Client: The target is ribonuclease H from Pseudomonadota: MRYTIYTDGACSGNPGPGGWGAVIFDENNKQNNISGKARETTNNRMELTAPIMALKKINPKSEIVIFTDSTYVKNGITEWIKKWEKNGWKNANKKAVKNKDLWIKLDNLCKDNRIIWKWVKGHSNNKYNNLADKLATQAI

The starting minibinder is: QIVLDIKPSDTPEEKKQIAREAMEMGLDDIETAIFEVKDEGNPSKEKIEELQRFIDETLADIERIREKYLQ

Consultant: All structures and binding outcomes here are predictions, with no experiments behind them.

Client: Binder Met25, in the first helix, rests against target Asn91 and Ala92. Is binding preserved in the Met25Phe variant?

Consultant: No, predicted binding is reduced, and the complex cannot be modelled reliably. The rigid ring may fit these surroundings less well than flexible methionine. The starting design stays the running best.

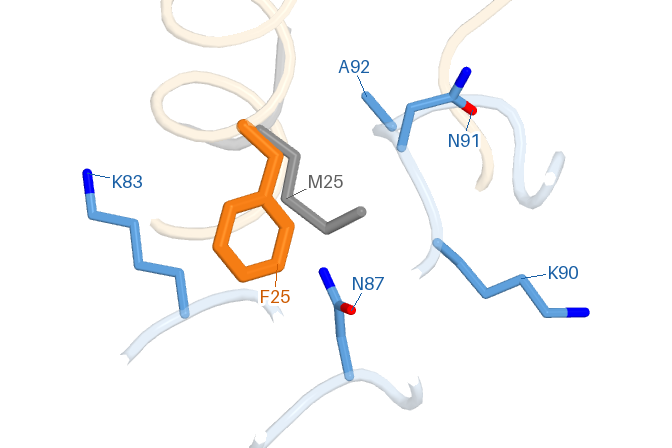
Met25Phe, with the old side chain gray, the new one orange, and target residues including Asn91 and Ala92 blue. Only one of the repeated predictions is pictured each time, with dashes for its possible hydrogen bonds; some don't hold up in repeat predictions, and the text doesn't count them.

Client: In that helix, Asp28 forms a salt bridge with target Lys83, and Glu36 touches target Lys98. With Asp28Tyr and Glu36Asp together, is the binder stronger or weaker?

Consultant: Much stronger, by prediction, so both carry forward. Tyr28 lies against target Glu79, Trp80 and Lys83, while Asp36 forms a salt bridge with Lys98. Broader packing and charge pairing could both help, but neither mutation can be credited alone.

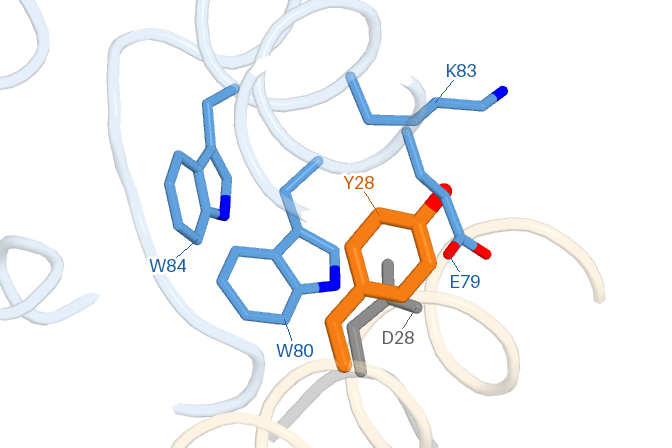
Asp28Tyr beside target Glu79, Trp80, Lys83 and Trp84.

Client: Binder Glu24 also pairs its charge with target Lys83. Does Glu24Val improve affinity?

Consultant: Yes, predicted affinity improves, and the mutation is kept. Valine still touches the lysine, while binder Glu21 takes over the salt bridge and Tyr28 hydrogen-bonds to the backbone of target Glu79. Position 24 apparently needs no charge when a neighbor supplies it.

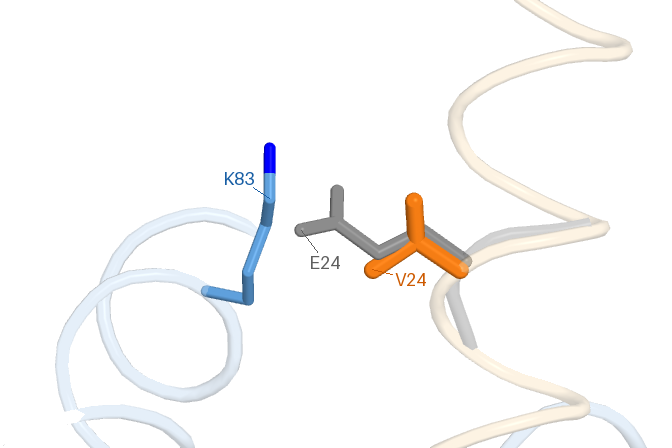
Glu24Val beside target Lys83.

Client: Gly41, in a binder loop, has no lasting target contact. Assess whether Gly41Gln damages binding.

Consultant: It doesn't; predicted binding is stable. Glutamine finds no consistent partner either, and the running best keeps glycine.

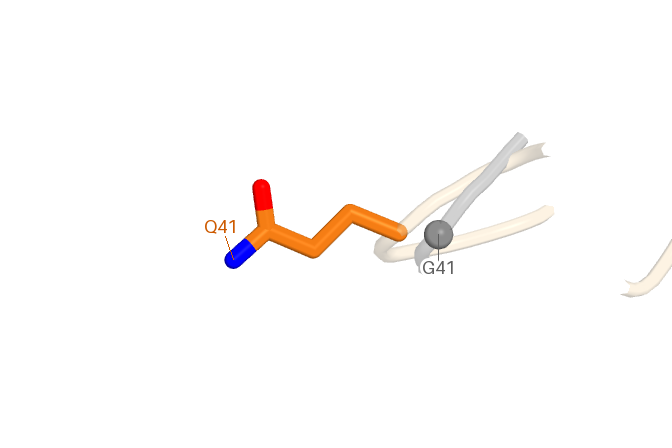
Gly41Gln, with no target residue close enough to draw.

Client: Glu40, ending the binder's first helix, touches target Asn14. True or false: with Glu40Val, it binds less well than the running best.

Consultant: True, in the prediction. Valine still reaches Asn14, but binder Val24 loses contact with target Lys83. A branched, nonpolar residue may suit this helix end and its polar neighbor poorly. Glu40 stays.

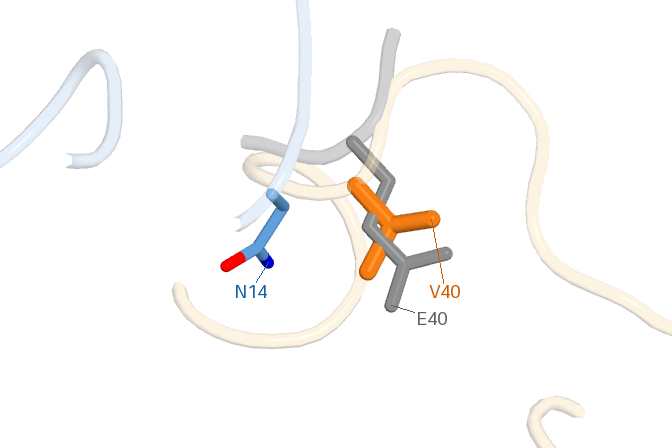
Glu40Val beside target Asn14.

Client: Binder Tyr28 lies against target Glu79, Trp80 and Lys83, hydrogen-bonding to the Glu79 backbone. Is binding preserved with Tyr28Leu?

Consultant: No, predicted binding is reduced, so tyrosine stays. Leucine reaches target Trp80, Lys83 and Trp84, but the Glu79 contacts and binder Glu21's salt bridge disappear. Nonpolar bulk alone seems an incomplete substitute for the ring and hydroxyl.

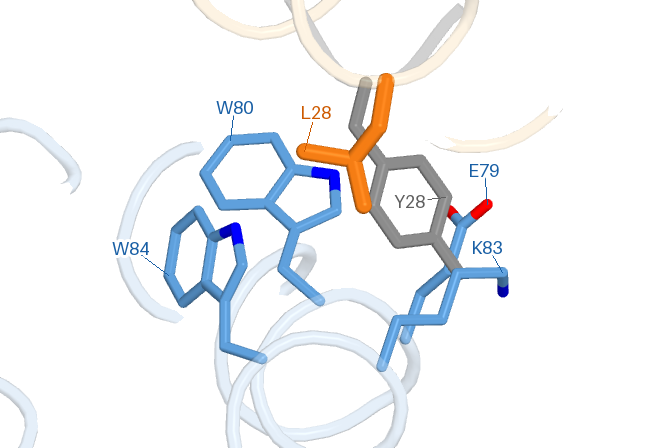
Tyr28Leu among target Glu79, Trp80, Lys83 and Trp84.

Client: Binder Asp36 has its salt bridge to target Lys98. Does Asp36Ala make a stronger binder or a weaker one?

Consultant: A much weaker one is predicted, with no dependable binding arrangement. Alanine cannot pair with lysine, which suggests the acid matters. Asp36 stays.

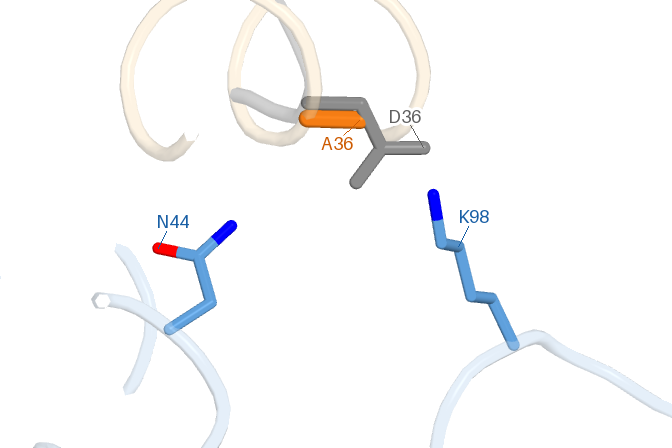
Asp36Ala laid onto the earlier pose, near target Asn44 and Lys98.

Client: Binder Glu21 is salt-bridged to target Lys83. Does Glu21Ile improve affinity?

Consultant: No, predicted affinity drops sharply, and the binder's placement becomes uncertain. Isoleucine offers the lysine's amino group no polar partner, a likely cause. Glu21 stays.

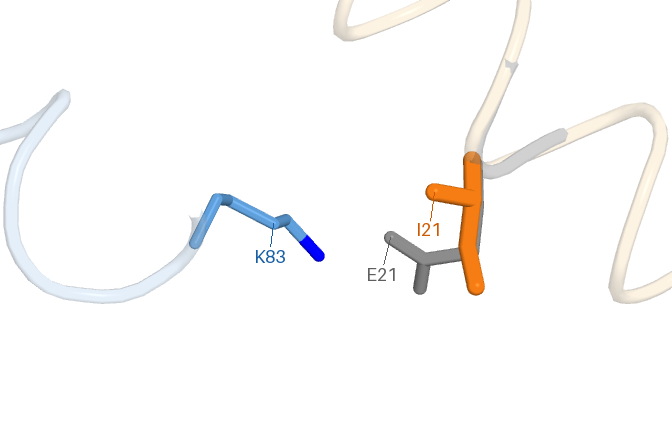
Glu21Ile laid onto the earlier pose, near target Lys83.

Client: Binder Glu31 touches and hydrogen-bonds to target Trp80, close to the like charge of target Glu79. Assess whether Glu31Leu damages binding.

Consultant: It does; predicted binding suffers badly, so Glu31 stays. Leucine only grazes Trp80 and cannot hydrogen-bond. Losing that polar contact probably outweighs any relief from charge repulsion.

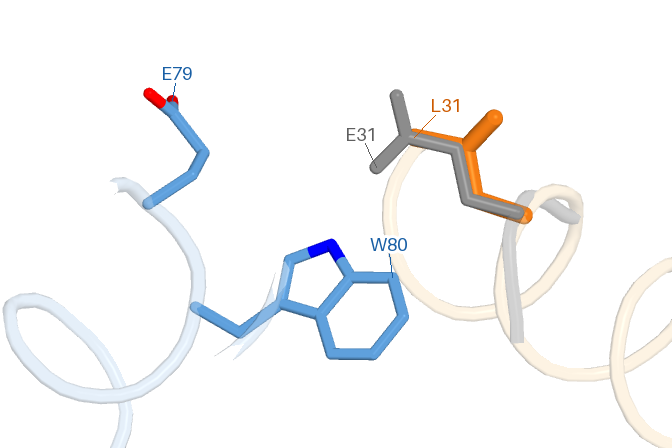
Glu31Leu beside target Glu79 and Trp80.

Client: Binder Met25 still rests against target Asn91 and Ala92. True or false: Met25Phe, now alongside Val24, Tyr28 and Asp36, binds less well than the running best.

Consultant: False; it is predicted to bind better, and it is kept. The binder shifts, laying Phe25 against target Lys83 and Lys86. Binder Glu21 now pairs with Lys86 and Asp29 with Lys83, while Val3 leaves the target's Ala92 loop. The intervening mutations may enable this arrangement, in which the ring lies along the lysines' hydrocarbon stems.

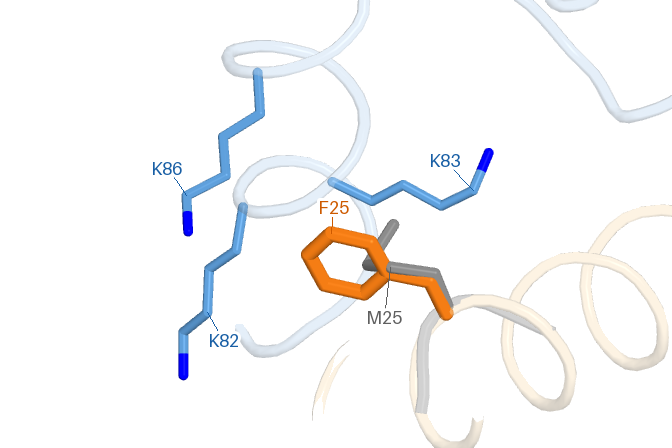
Met25Phe near target Lys82, Lys83 and Lys86, with the old binder laid onto the new pose.

Client: Binder Tyr28 still covers target Glu79, Trp80 and Lys83. Is binding preserved with Tyr28Ser?

Consultant: No, predicted binding is greatly reduced, so tyrosine stays. Serine hardly reaches Trp80 and Lys83. A hydroxyl without the ring seems too small to cover this patch.

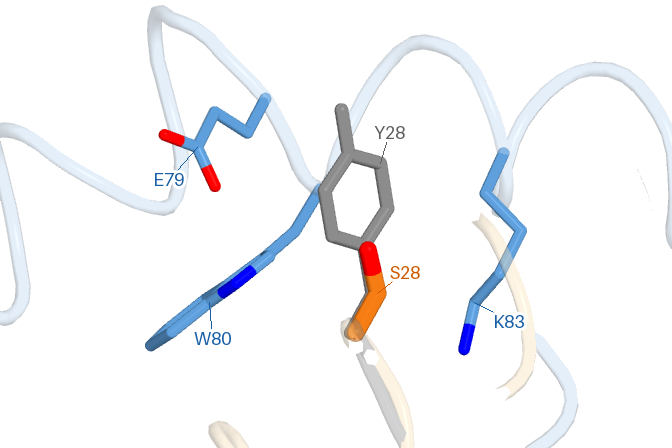
Tyr28Ser beside target Glu79, Trp80 and Lys83.

Client: Binder Asp29 pairs with target Lys83 and touches Ala92. Is Asp29His stronger or weaker than the running best?

Consultant: Far weaker, by prediction, so Asp29 stays. Histidine meets target Asn91 and Ala92 but makes no salt bridge, and binder Glu21 and Phe25 both lose target Lys86. The acid probably helps hold this whole stretch against the lysines.

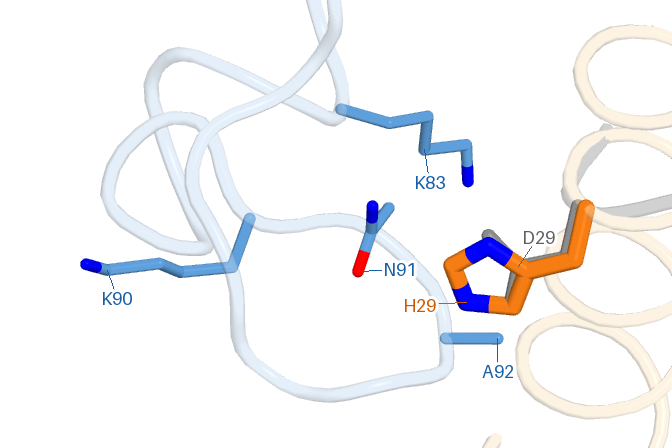
Asp29His near target Lys83, Asn91 and Ala92.

Client: Does Tyr28Arg, replacing the binder ring that lies on target Glu79, Trp80 and Lys83, improve affinity?

Consultant: No, predicted affinity drops steeply, and no trustworthy complex emerges. Arginine could in principle pair with Glu79, but losing the ring and adding positive charge beside Lys83 may cost more. Tyr28 stays.

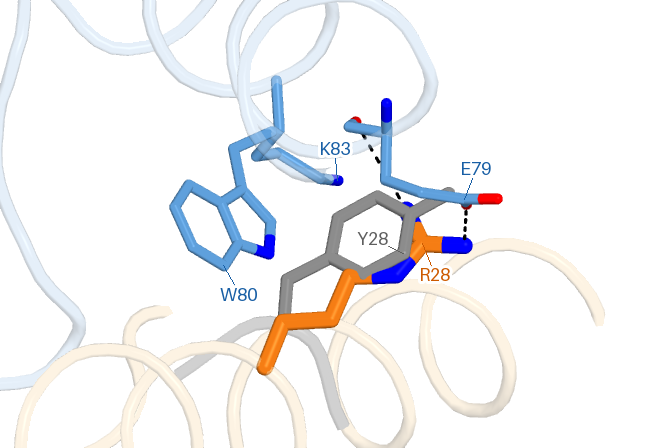
Tyr28Arg beside target Glu79, Trp80 and Lys83.

Client: Binder Glu31 hydrogen-bonds to target Trp80, and Phe35 nestles against target Thr71, Tyr72 and Trp80. Assess whether Glu31Leu with Phe35Arg damages binding.

Consultant: It does; predicted binding suffers severely, the docking is unresolved, and neither is kept. Arginine may suit that aromatic patch poorly, but Glu31Leu alone was already very costly in an earlier design, so the share due to Phe35Arg is unknown.

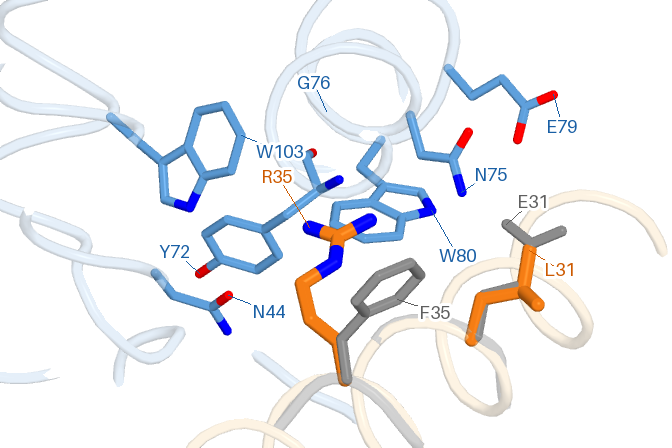
Phe35Arg and Glu31Leu laid onto the earlier pose, near target Tyr72, Glu79 and Trp80.

Client: The binder's loop residue Gly41 now just brushes target Asn14. True or false: Gly41Met binds less well than the running best.

Consultant: True, as modelled, so glycine stays. Methionine finds no steady partner, yet the binder shifts. Its N-terminus returns to the target's Ala92 loop, while its salt bridges to Lys83 and Lys86 break. Local contacts don't explain the shift.

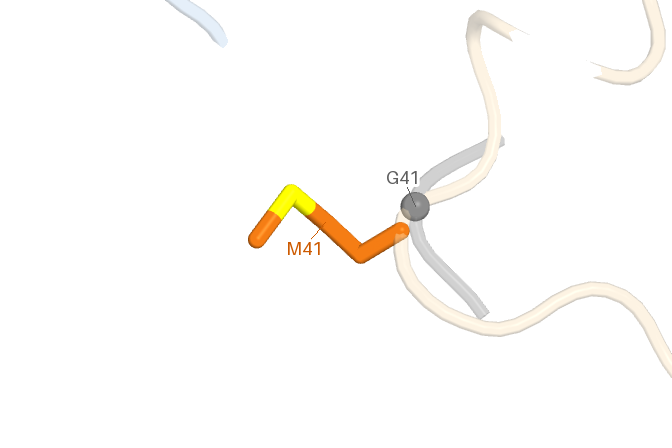
Gly41Met, with the old binder laid onto the new pose and no target residue close enough to draw.

Client: Binder Glu21 now has a salt bridge to target Lys86. Is binding preserved with Glu21Gln?

Consultant: Yes, essentially preserved in the prediction, though the running best keeps glutamate. Glutamine hydrogen-bonds to the same lysine. Taken with the earlier isoleucine, this suggests that polarity matters here more than charge.

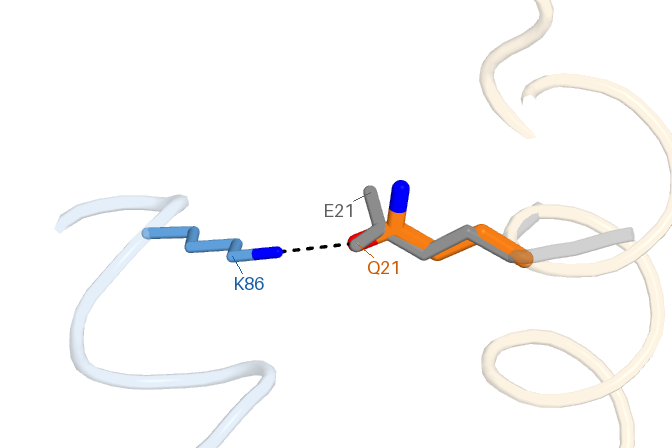
Glu21Gln beside target Lys86.

Client: Binder Phe25 lies along target Lys83 and Lys86, and Asp29 contacts target Lys83 and Ala92. Is Phe25Gly with Asp29Glu stronger or weaker?

Consultant: Weaker, by prediction, and neither carries forward. Glu29 keeps the salt bridge and adds a hydrogen bond to the Ala92 backbone, but Gly25 scarcely meets Lys83, and binder Glu21 loses its bridge to Lys86. The missing ring is a plausible cause, though the two mutations aren't separated.

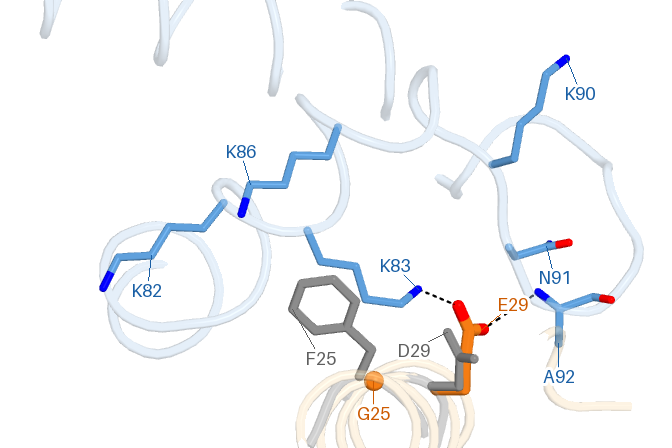
Asp29Glu and Phe25Gly near target Lys83, Lys86, Asn91 and Ala92.

Client: Binder Glu31 still hydrogen-bonds to target Trp80, near Glu79. Does Glu31Asn improve affinity?

Consultant: No, predicted affinity is steady, and Glu31 stays. Asparagine remains against Trp80 and hydrogen-bonds to target Asn75 instead. Unlike leucine, it keeps a polar link, which seems to be what this position needs.

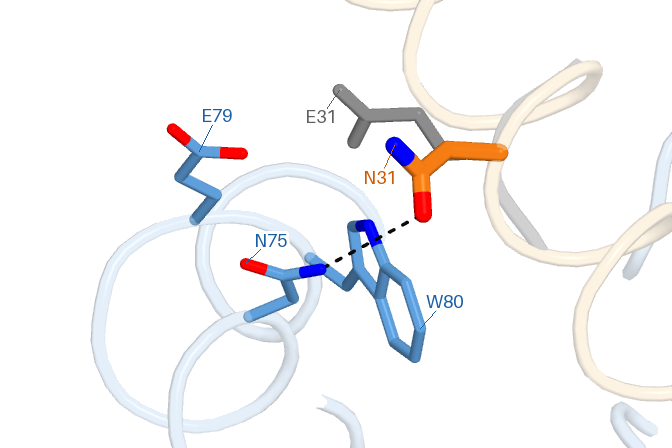
Glu31Asn beside target Asn75, Glu79 and Trp80.

Client: Assess whether Tyr28Asn, at the binder's contact with target Glu79, Trp80 and Lys83, damages binding.

Consultant: It does; predicted binding suffers greatly, so tyrosine stays. Asparagine retains only the Trp80 contact, probably being too short to span the patch.

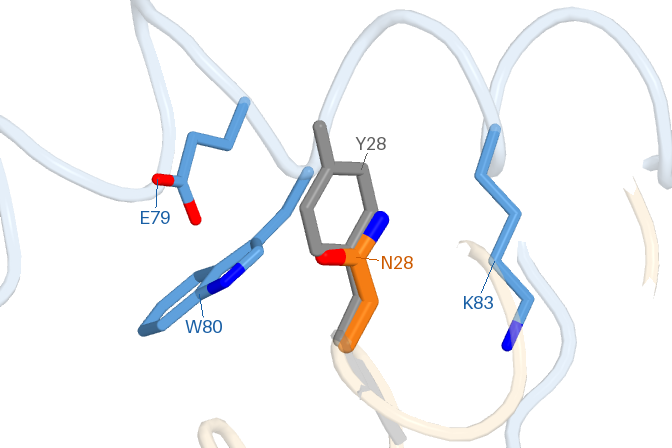
Tyr28Asn beside target Glu79, Trp80 and Lys83.

Client: Which design is best overall?

Consultant: The one carrying Glu24Val, Phe25 in place of Met25, Asp28Tyr and Glu36Asp. Its interface is confidently modelled, and it is predicted to bind far better than the start: QIVLDIKPSDTPEEKKQIAREAMVFGLYDIETAIFDVKDEGNPSKEKIEELQRFIDETLADIERIREKYLQ

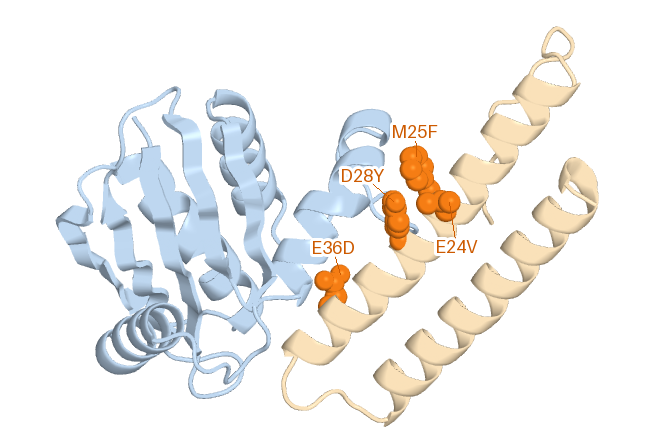
The final complex, with the target pale blue, the binder pale orange, and side chains that differ from the start as orange spheres.

Client: What does this target want from a binder?

Consultant: The predictions favor a helix that covers target Trp80 and the nearby lysines with rings, flanked by polar groups. On the binder, tyrosine at 28 outperforms leucine, serine, arginine and asparagine. Phenylalanine at 25 suits target Lys83 and Lys86, but helps only with the earlier mutations in place. Valine serves at 24.

They also favor acids at binder positions 29 and 36, facing target Lys83 and Lys98, although the final model shows Asp36 touching its lysine without a salt bridge. Positions 21 and 31 need hydrogen-bonding side chains, and neutral amides suffice. Binder Thr32 and Phe35 flank target Trp80, and Asp39 hydrogen-bonds to target Thr42, Asn43 and Asn44, but no variant isolates their contributions.

The predictions argue against shrinking Tyr28 or making it positive, removing the acid at 29 or 36, and putting nonpolar side chains at 21, 31, 40 or 41.